The target was a DUF1059 domain-containing protein.

Target sequence: MKTMTCEQLGGACDAEFQAETFDEIAQKAQQHGMEMLEIQDPGHLEAMQRIQVLMQDPQAMNNWYEGKQKEFENLPEDS

Starting nanobody, numbered sequentially rather than by an antibody scheme: ELQLVESGGGLVQAGGSLTVSCAASGFTPFFLADGWSRQAPGKERELVAGIGLFGTTDYADTVKGRFTISRDNAKNTLYLQMNSLKPEDTAMYYCAREVWNPRRGRWDTYWGQGTQVTVSG

The two are predicted to dock like this:
């Protein structure tokens, strides 16, 4: 079990996500971002727009995803 | 793994309305977009409506103004409201979701099994 924050993933706040795998962290982070869009949070709108531009290019998306996965793997386990 | 299950299809008279739903369940790391496609007998599957992460919608010209796509992110459910139905709208309706595949570094499309909509008259 490891913890990453919304900010560590390119987001706009201190929300924390805990999971055993980076893929689970990514799912939680996207759900959080969509919930913030529903309440029209300006910081998350800007962050989600940046992520959406990246998602339009599979190579850029892959580079970003692999980089964040390696960051997750290098984090200490939660106690 | 992601599962998509459509429901709400049936028989309806021309000029009538029907809503179909697609419940998404299971694990996915990221998704890019959702959509509805349809396939009539003897025809190729065609895109009917799409909806992106930000809620931006797009429609085929043949359904624009009559069909409305929406998504409830809390329920992880996709909807297609179909109004002013015509016999030409008779088809199997499939929902789809584009999901990131980190092992292959690409977007994969997942499809449901479909729900039949039949417009009589």
């Amino acid at each position: 079990m490891k913890t990453m924050t919304c900010e560590q993933l390119g987001g706009a706040c201190d929300a924390e996500f805990q999971a055993e795998t980076f893929d689970e962290i990514a799912q939680k982070a996207q759900q959080h971002g969509m919930e913030m869009l529903e309440i029209q949070d300006p910081g998350h709108l800007e962050a989600m727009q940046r992520i959406q531009v990246l998602m339009q290019d599979p190579q850029a998306m892959n580079n970003w995803y692999e980089g964040k996965q390696k960051e997750f793997e290098n984090l200490p386990e939660d106690s | 793994e992601l599962q998509l299950v459509e429901s709400g299809g049936g028989l309806v008279q021309a000029g009538g309305s029907l809503t179909v739903s697609c419940a998404a369940s299971g694990f996915t790391p990221f998704f890019l977009a959702d959509g509805w496609s349809r396939q009539a007998p003897g025809k190729e599957r065609e895109l009917v409506a799409g909806i992106g992460l930000f809620g931006t919608t797009d429609y085929a010209d043949t359904v624009k103004g009559r069909f409305t796509i929406s998504r409830d992110n809390a329920k992880n459910t996709l909807y297609l409201q179909m109004n002013s139905l015509k016999p030409e709208d008779t088809a199997m309706y499939y929902c789809a979701r584009e999901v990131w595949n980190p092992r292959r570094g690409r977007w994969d499309t997942y499809w449901g099994q479909g729900t039949q909509v039949t417009v009589s008259g």

All structures and outcomes described here were computed predictions, and none was measured.

## Variant 1: P102->L

The CDR3 substitution P102->L came out far behind the starting design in the prediction. Proline had rested against target Y65, whereas the leucine variant could not be placed reliably on the target. The proline ring may have supplied both a contact and a restraint on loop shape. The starting design remained the incumbent, the best so far.

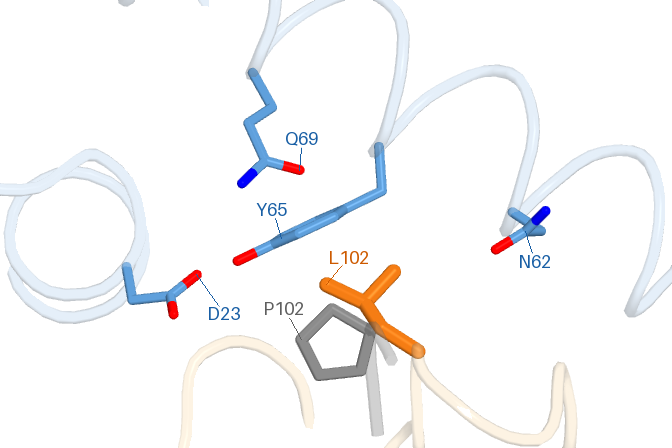
P102->L is shown with target D23, N62, Y65 and Q69, with the old side chain gray, the new one orange and target residues blue. The close-ups each come from a single predicted structure, whose polar contacts are dashed; a bond that most other predictions lack is treated as absent in the text.

## Variant 2: W100->Y

With W100->Y in CDR3, the nanobody was less likely to bind, by the model. Tryptophan had spanned target P58, M61, N62 and Y65. Tyrosine still met M61 and Y65 and formed a hydrogen bond to N62, but lost P58. The new bond apparently did not repay the loss of ring surface.

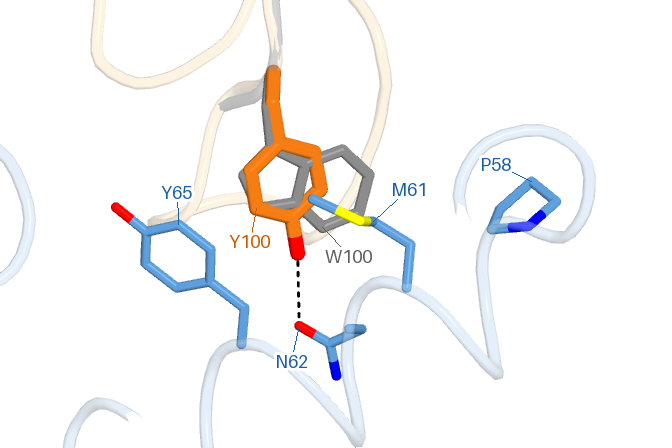
W100->Y is shown with target P58, M61, N62 and Y65.

## Variant 3: W100->L

Leucine at the same position, W100->L, fell far behind in the prediction. No dependable binding arrangement emerged. A small, branched side chain probably could not cover the helical surface from target P58 to Y65 as the flat indole of tryptophan had.

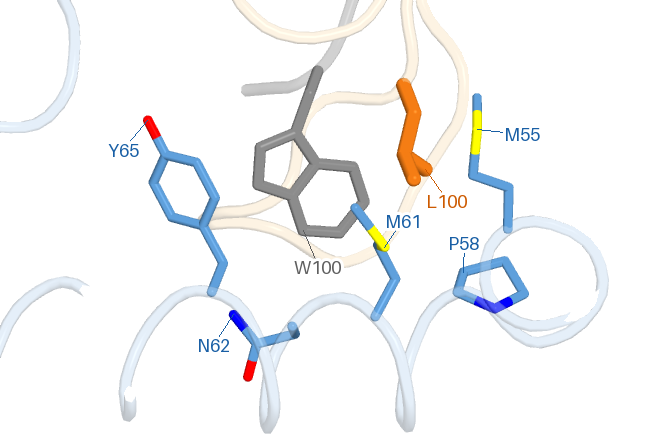
W100->L appears beside target M55, P58, M61, N62 and Y65.

## Variant 4: F30->L and W100->A

Pairing F30->L in CDR1 with W100->A in CDR3 made modelled binding much less likely. Binder F30 had lain against target A26, Q30, M55 and M61, sharing M61 with binder W100. Without both aromatic side chains, the model found no convincing complex, although the cost of each substitution could not be separated.

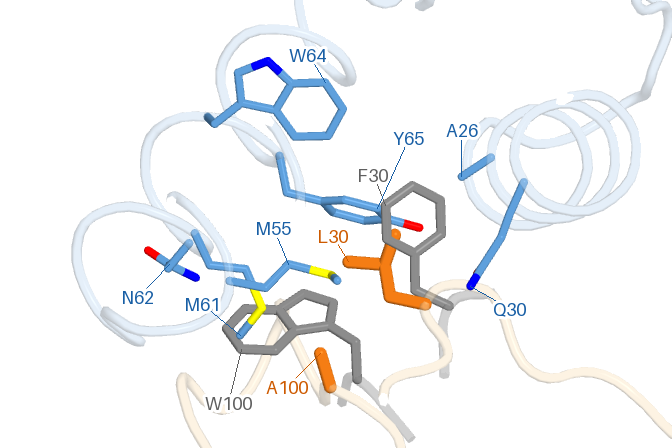
F30->L and W100->A are shown with target residues including Q30, M55, M61 and Y65.

## Variant 5: F31->H

In CDR1, F31->H came out behind the incumbent in the prediction. Phenylalanine had packed against target Q30 and M34, with a backbone hydrogen bond to Q30. Histidine kept that bond and the M34 contact, but traded the Q30 packing for another hydrogen bond. The larger, nonpolar ring seemed to suit this surface better.

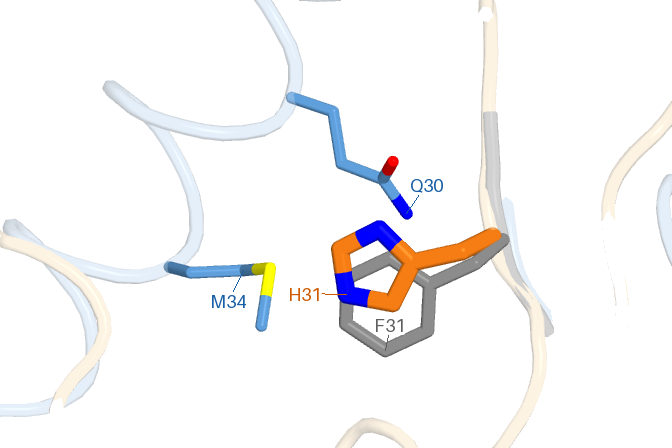
F31->H is drawn with target Q30 and M34.

## Variant 6: A33->S and F54->M

Together, A33->S in CDR1 and F54->M in CDR2 came out ahead in the prediction, and this variant became the incumbent. Binder residue 33 made no lasting target contact in either form. Binder F54 had touched target L37, L45, M48, Q49 and Q52, while methionine met only L37 and M48. A backbone hydrogen bond from binder T28 to target Q27 also disappeared.

Flexible methionine may have fitted the nonpolar patch more comfortably, but the contacts did not explain the gain, and neither substitution could be credited alone.

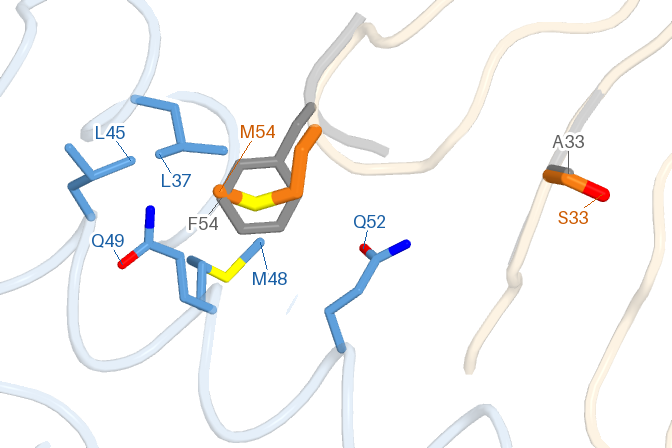
F54->M and A33->S are shown with target L37, L45, M48, Q49 and Q52.

## Variant 7: L32->F

The CDR1 substitution L32->F left the nanobody far less likely to bind, by the model. Leucine had sat against target M55, and the phenylalanine variant had no reliable placement. Since both residues are hydrophobic, the likely difficulty was the bulk or shape of the ring.

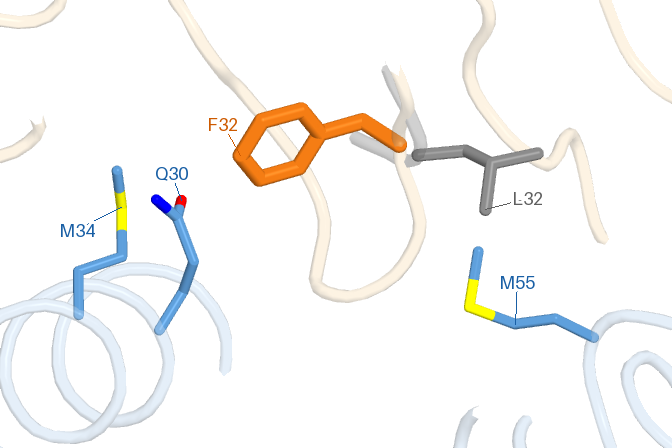
L32->F appears with target Q30, M34 and M55.

## Variant 8: P29->G and F31->R

Combining P29->G and F31->R in CDR1 left the prediction about level, so the incumbent stayed. Glycine lost proline's contact with target D23 but still made a backbone hydrogen bond to Q27. Arginine preserved the backbone bond to target Q30 and the packing against M34, though not against Q30. Elsewhere, binder T28 gained a hydrogen bond to target Q27, and binder R71 reached target M34. These gains may have offset the losses.

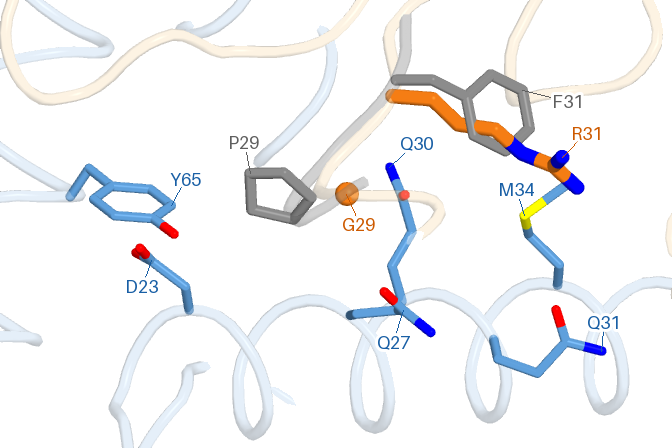
F31->R and P29->G are drawn with target D23, Q27, Q30, Q31, M34 and Y65.

## Variant 9: T56->D

By the model, T56->D in CDR2 made binding more likely, and it joined S33 and M54 in the incumbent. Threonine had made no consistent target contact, and aspartate only grazed target Q52. An effect on local charge or loop conformation was possible, but so slight a contact did not account for the result.

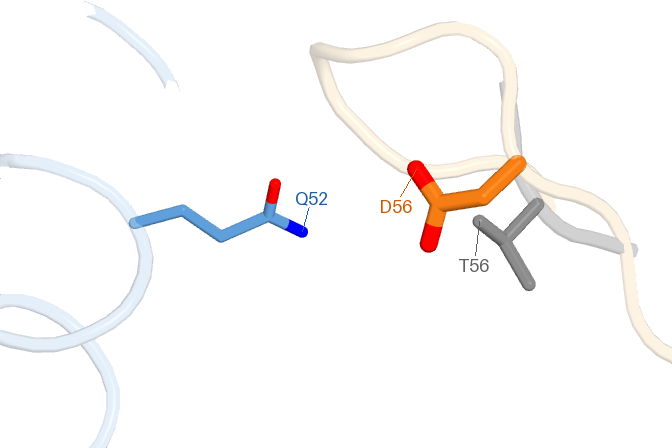
T56->D is shown near target Q52.

## Variant 10: F31->P and M54->L

A variant carrying F31->P in CDR1 and M54->L in CDR2 finished far behind in the prediction. In the incumbent, binder F31 engaged target Q30 and M34, and binder M54 lay against target L37, M48 and Q49. The variant gave no trustworthy complex. Proline restricts the backbone and lacks an amide hydrogen, so it may have disturbed CDR1, but leucine could also have contributed.

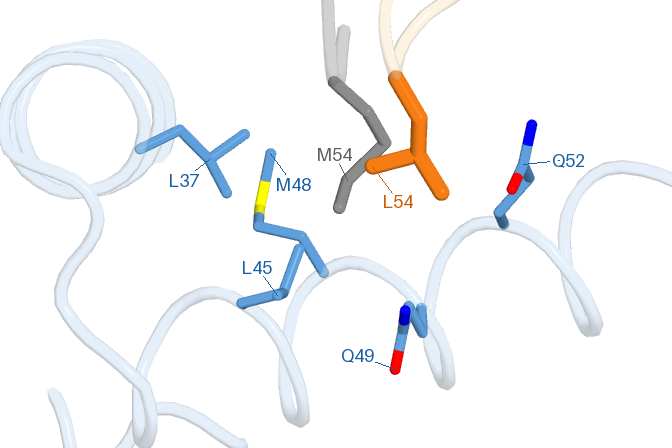
M54->L is shown with target L37, L45, M48, Q49 and Q52.

## Variant 11: F31->L

The single substitution F31->L was much less likely to bind than the incumbent, by the model. Leucine retained the backbone hydrogen bond to target Q30 and the M34 contact, but no longer packed against Q30. Binder F30 also lost target Y65. Histidine had cost less, and arginine had been tolerated alongside P29->G, suggesting that position 31 preferred a side chain with a flat group.

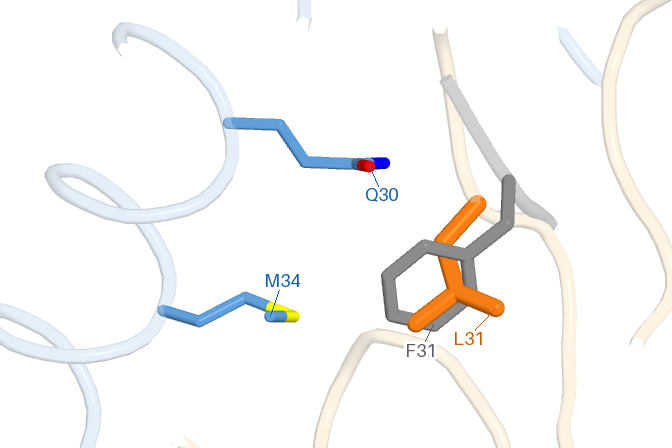
F31->L appears beside target Q30 and M34.

## Variant 12: F30->Y

Adding a hydroxyl through F30->Y produced a near tie in the prediction, and the substitution was not kept. Tyrosine preserved the contacts with target A26, Q30, M55, M61 and Y65 and also reached W64. The site apparently had room for the hydroxyl but gained little from it.

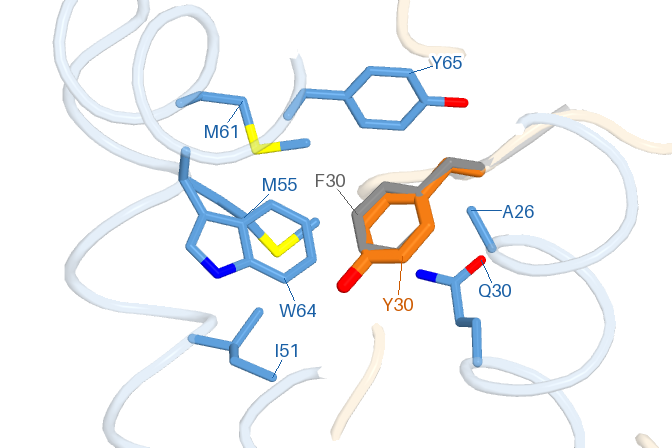
F30->Y is drawn among target A26, Q30, I51, M55, M61, W64 and Y65.

## Variant 13: G105->R and W107->Q

The CDR3 pair G105->R and W107->Q came out far behind in the prediction. Glycine had only brushed target P58 and N62, whereas arginine packed against N62 and formed a salt bridge with E66. Tryptophan, however, had covered target M55 and M61 and hydrogen-bonded to the M55 backbone, while glutamine scarcely reached M55. Binder L53 also lost target M55, and binder F30 gained target W64. Losing the indole plausibly outweighed the salt bridge, though neither substitution was tested alone.

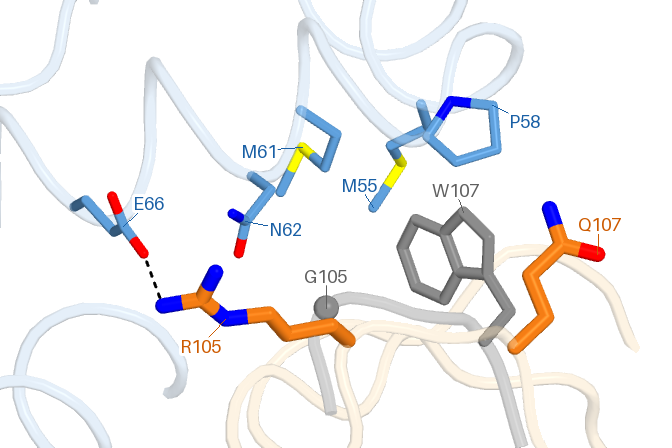
G105->R and W107->Q are shown with target M55, P58, M61, N62 and E66.

## Variant 14: W100->F

Modelled binding became far less likely with W100->F. Phenylalanine kept target M61, N62 and Y65 but lost P58, while binder F30 picked up target W64. An aromatic ring alone therefore seemed insufficient. Tyrosine's milder setback on an earlier incumbent may have reflected its hydrogen bond to target N62, which phenylalanine could not form.

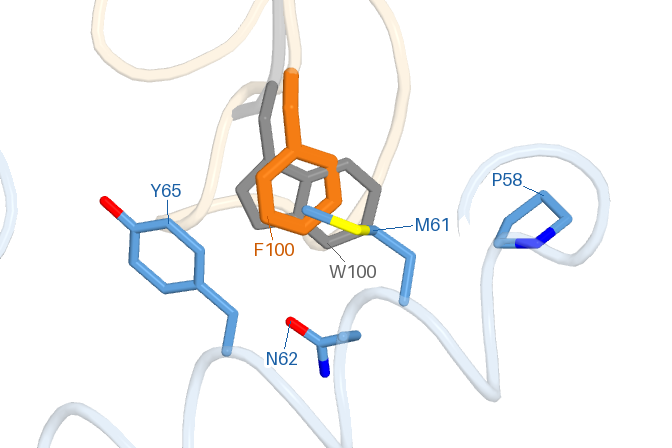
W100->F appears with target P58, M61, N62 and Y65.

## Variant 15: L53->K

In CDR2, L53->K put the variant far behind in the prediction. Leucine had contacted target Q30, M34, M48 and M55. Lysine kept all but M55 and hydrogen-bonded to Q30, as did the backbone of binder P29. Losing M55 and placing a charge among methionines probably cost more than these bonds returned.

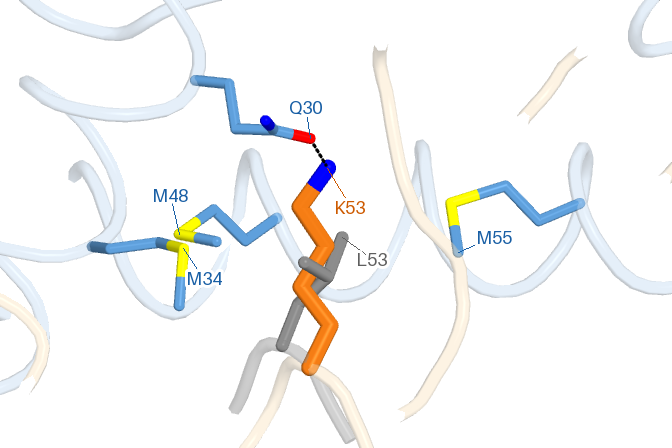
L53->K is drawn with target Q30, M34, M48 and M55.

## Variant 16: W107->S

With W107->S in CDR3, the nanobody was much less likely to bind, by the model. Serine held no stable target contact, so the packing against target M55 and M61 vanished along with the bond to the M55 backbone. Binder M54 also lost target Q49. Serine can donate a hydrogen bond, but was presumably too short to reach.

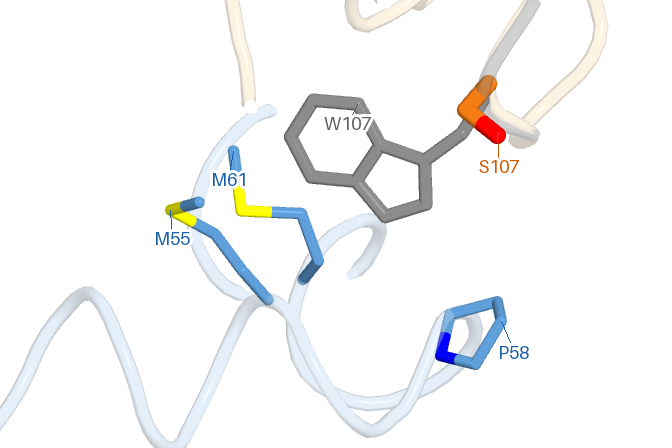
W107->S is shown beside target M55, P58 and M61.

## Variant 17: F31->H

The substitution F31->H, now on the incumbent carrying S33, M54 and D56, again came out behind in the prediction. Histidine kept the backbone bond and packing with target Q30 and added a hydrogen bond to it, but this time lost M34. In both backgrounds, a polar bond appeared to be a poor exchange for part of phenylalanine's packing.

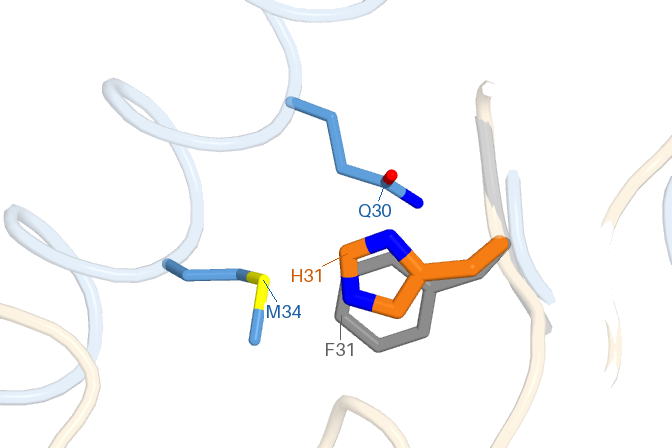
F31->H appears with target Q30 and M34.

## Variant 18: L53->H

The CDR2 substitution L53->H moved ahead in the prediction and gave a new incumbent. Of leucine's contacts with target Q30, M34, M48 and M55, histidine retained only M55, but it formed a hydrogen bond to Q52. Binder F30 lost target Y65. Unlike lysine, histidine is usually uncharged, which may have let it satisfy a polar partner while staying against the methionine.

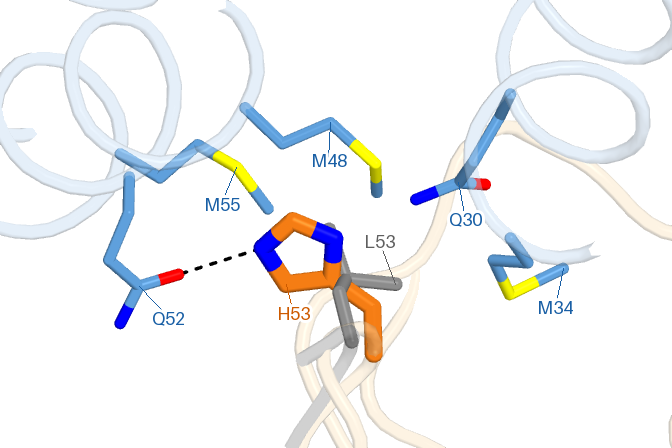
L53->H is shown with target Q30, M34, M48, Q52 and M55.

## Variant 19: W107->I

Against that incumbent, W107->I in CDR3 fell far behind in the prediction. Isoleucine made only glancing contact with target M55, losing M61 and the hydrogen bond to the M55 backbone, although binder F30 gained target I51. Hydrophobicity alone apparently could not replace an indole that offered reach, surface and a hydrogen bond donor together.

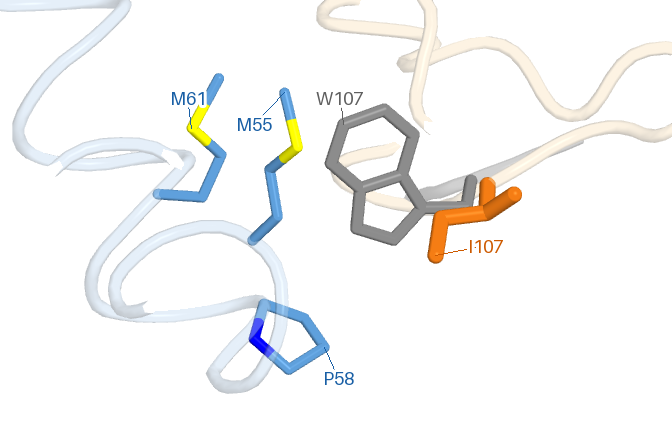
W107->I is drawn with target M55, P58 and M61.

## What the predictions favored

The best design was variant 18, which carried A33->S, L53->H, F54->M and T56->D and came out far ahead of the start in the prediction.

Final sequence: ELQLVESGGGLVQAGGSLTVSCAASGFTPFFLSDGWSRQAPGKERELVAGIGHMGDTDYADTVKGRFTISRDNAKNTLYLQMNSLKPEDTAMYYCAREVWNPRRGRWDTYWGQGTQVTVSG

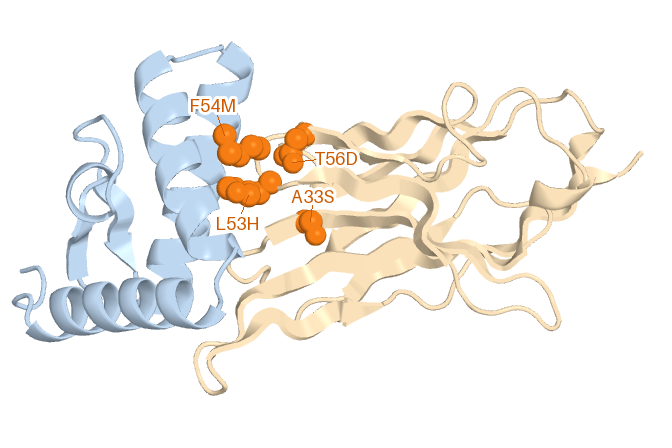
The whole final complex is shown with the target pale blue, the binder pale orange and side chains that differ from the start as orange spheres.

The predictions favored a binder that laid broad aromatic side chains across the target's methionine-rich helices. In CDR3, they preferred tryptophan at 100 against target P58, M61, N62 and Y65, tryptophan at 107 against target M55 and M61 with a bond to the M55 backbone, and proline at 102 beside target Y65. In CDR1, they favored phenylalanine or tyrosine at 30, phenylalanine at 31 against target Q30 and M34, and leucine at 32 against target M55.

In CDR2, the preferred residues were histidine at 53, linking target Q52 and M55, aspartate at 56 on the margin, and methionine at 54 against target L37 and M48, the last introduced only together with serine at 33. Binder F27 and framework N73 also contacted the target but were never varied.

The model disfavored shrinking either tryptophan, placing leucine at 31 or 102, histidine at 31 or phenylalanine at 32, and setting lysine among the methionines at 53. Added hydrogen bonds or a salt bridge generally did not compensate for lost aromatic packing.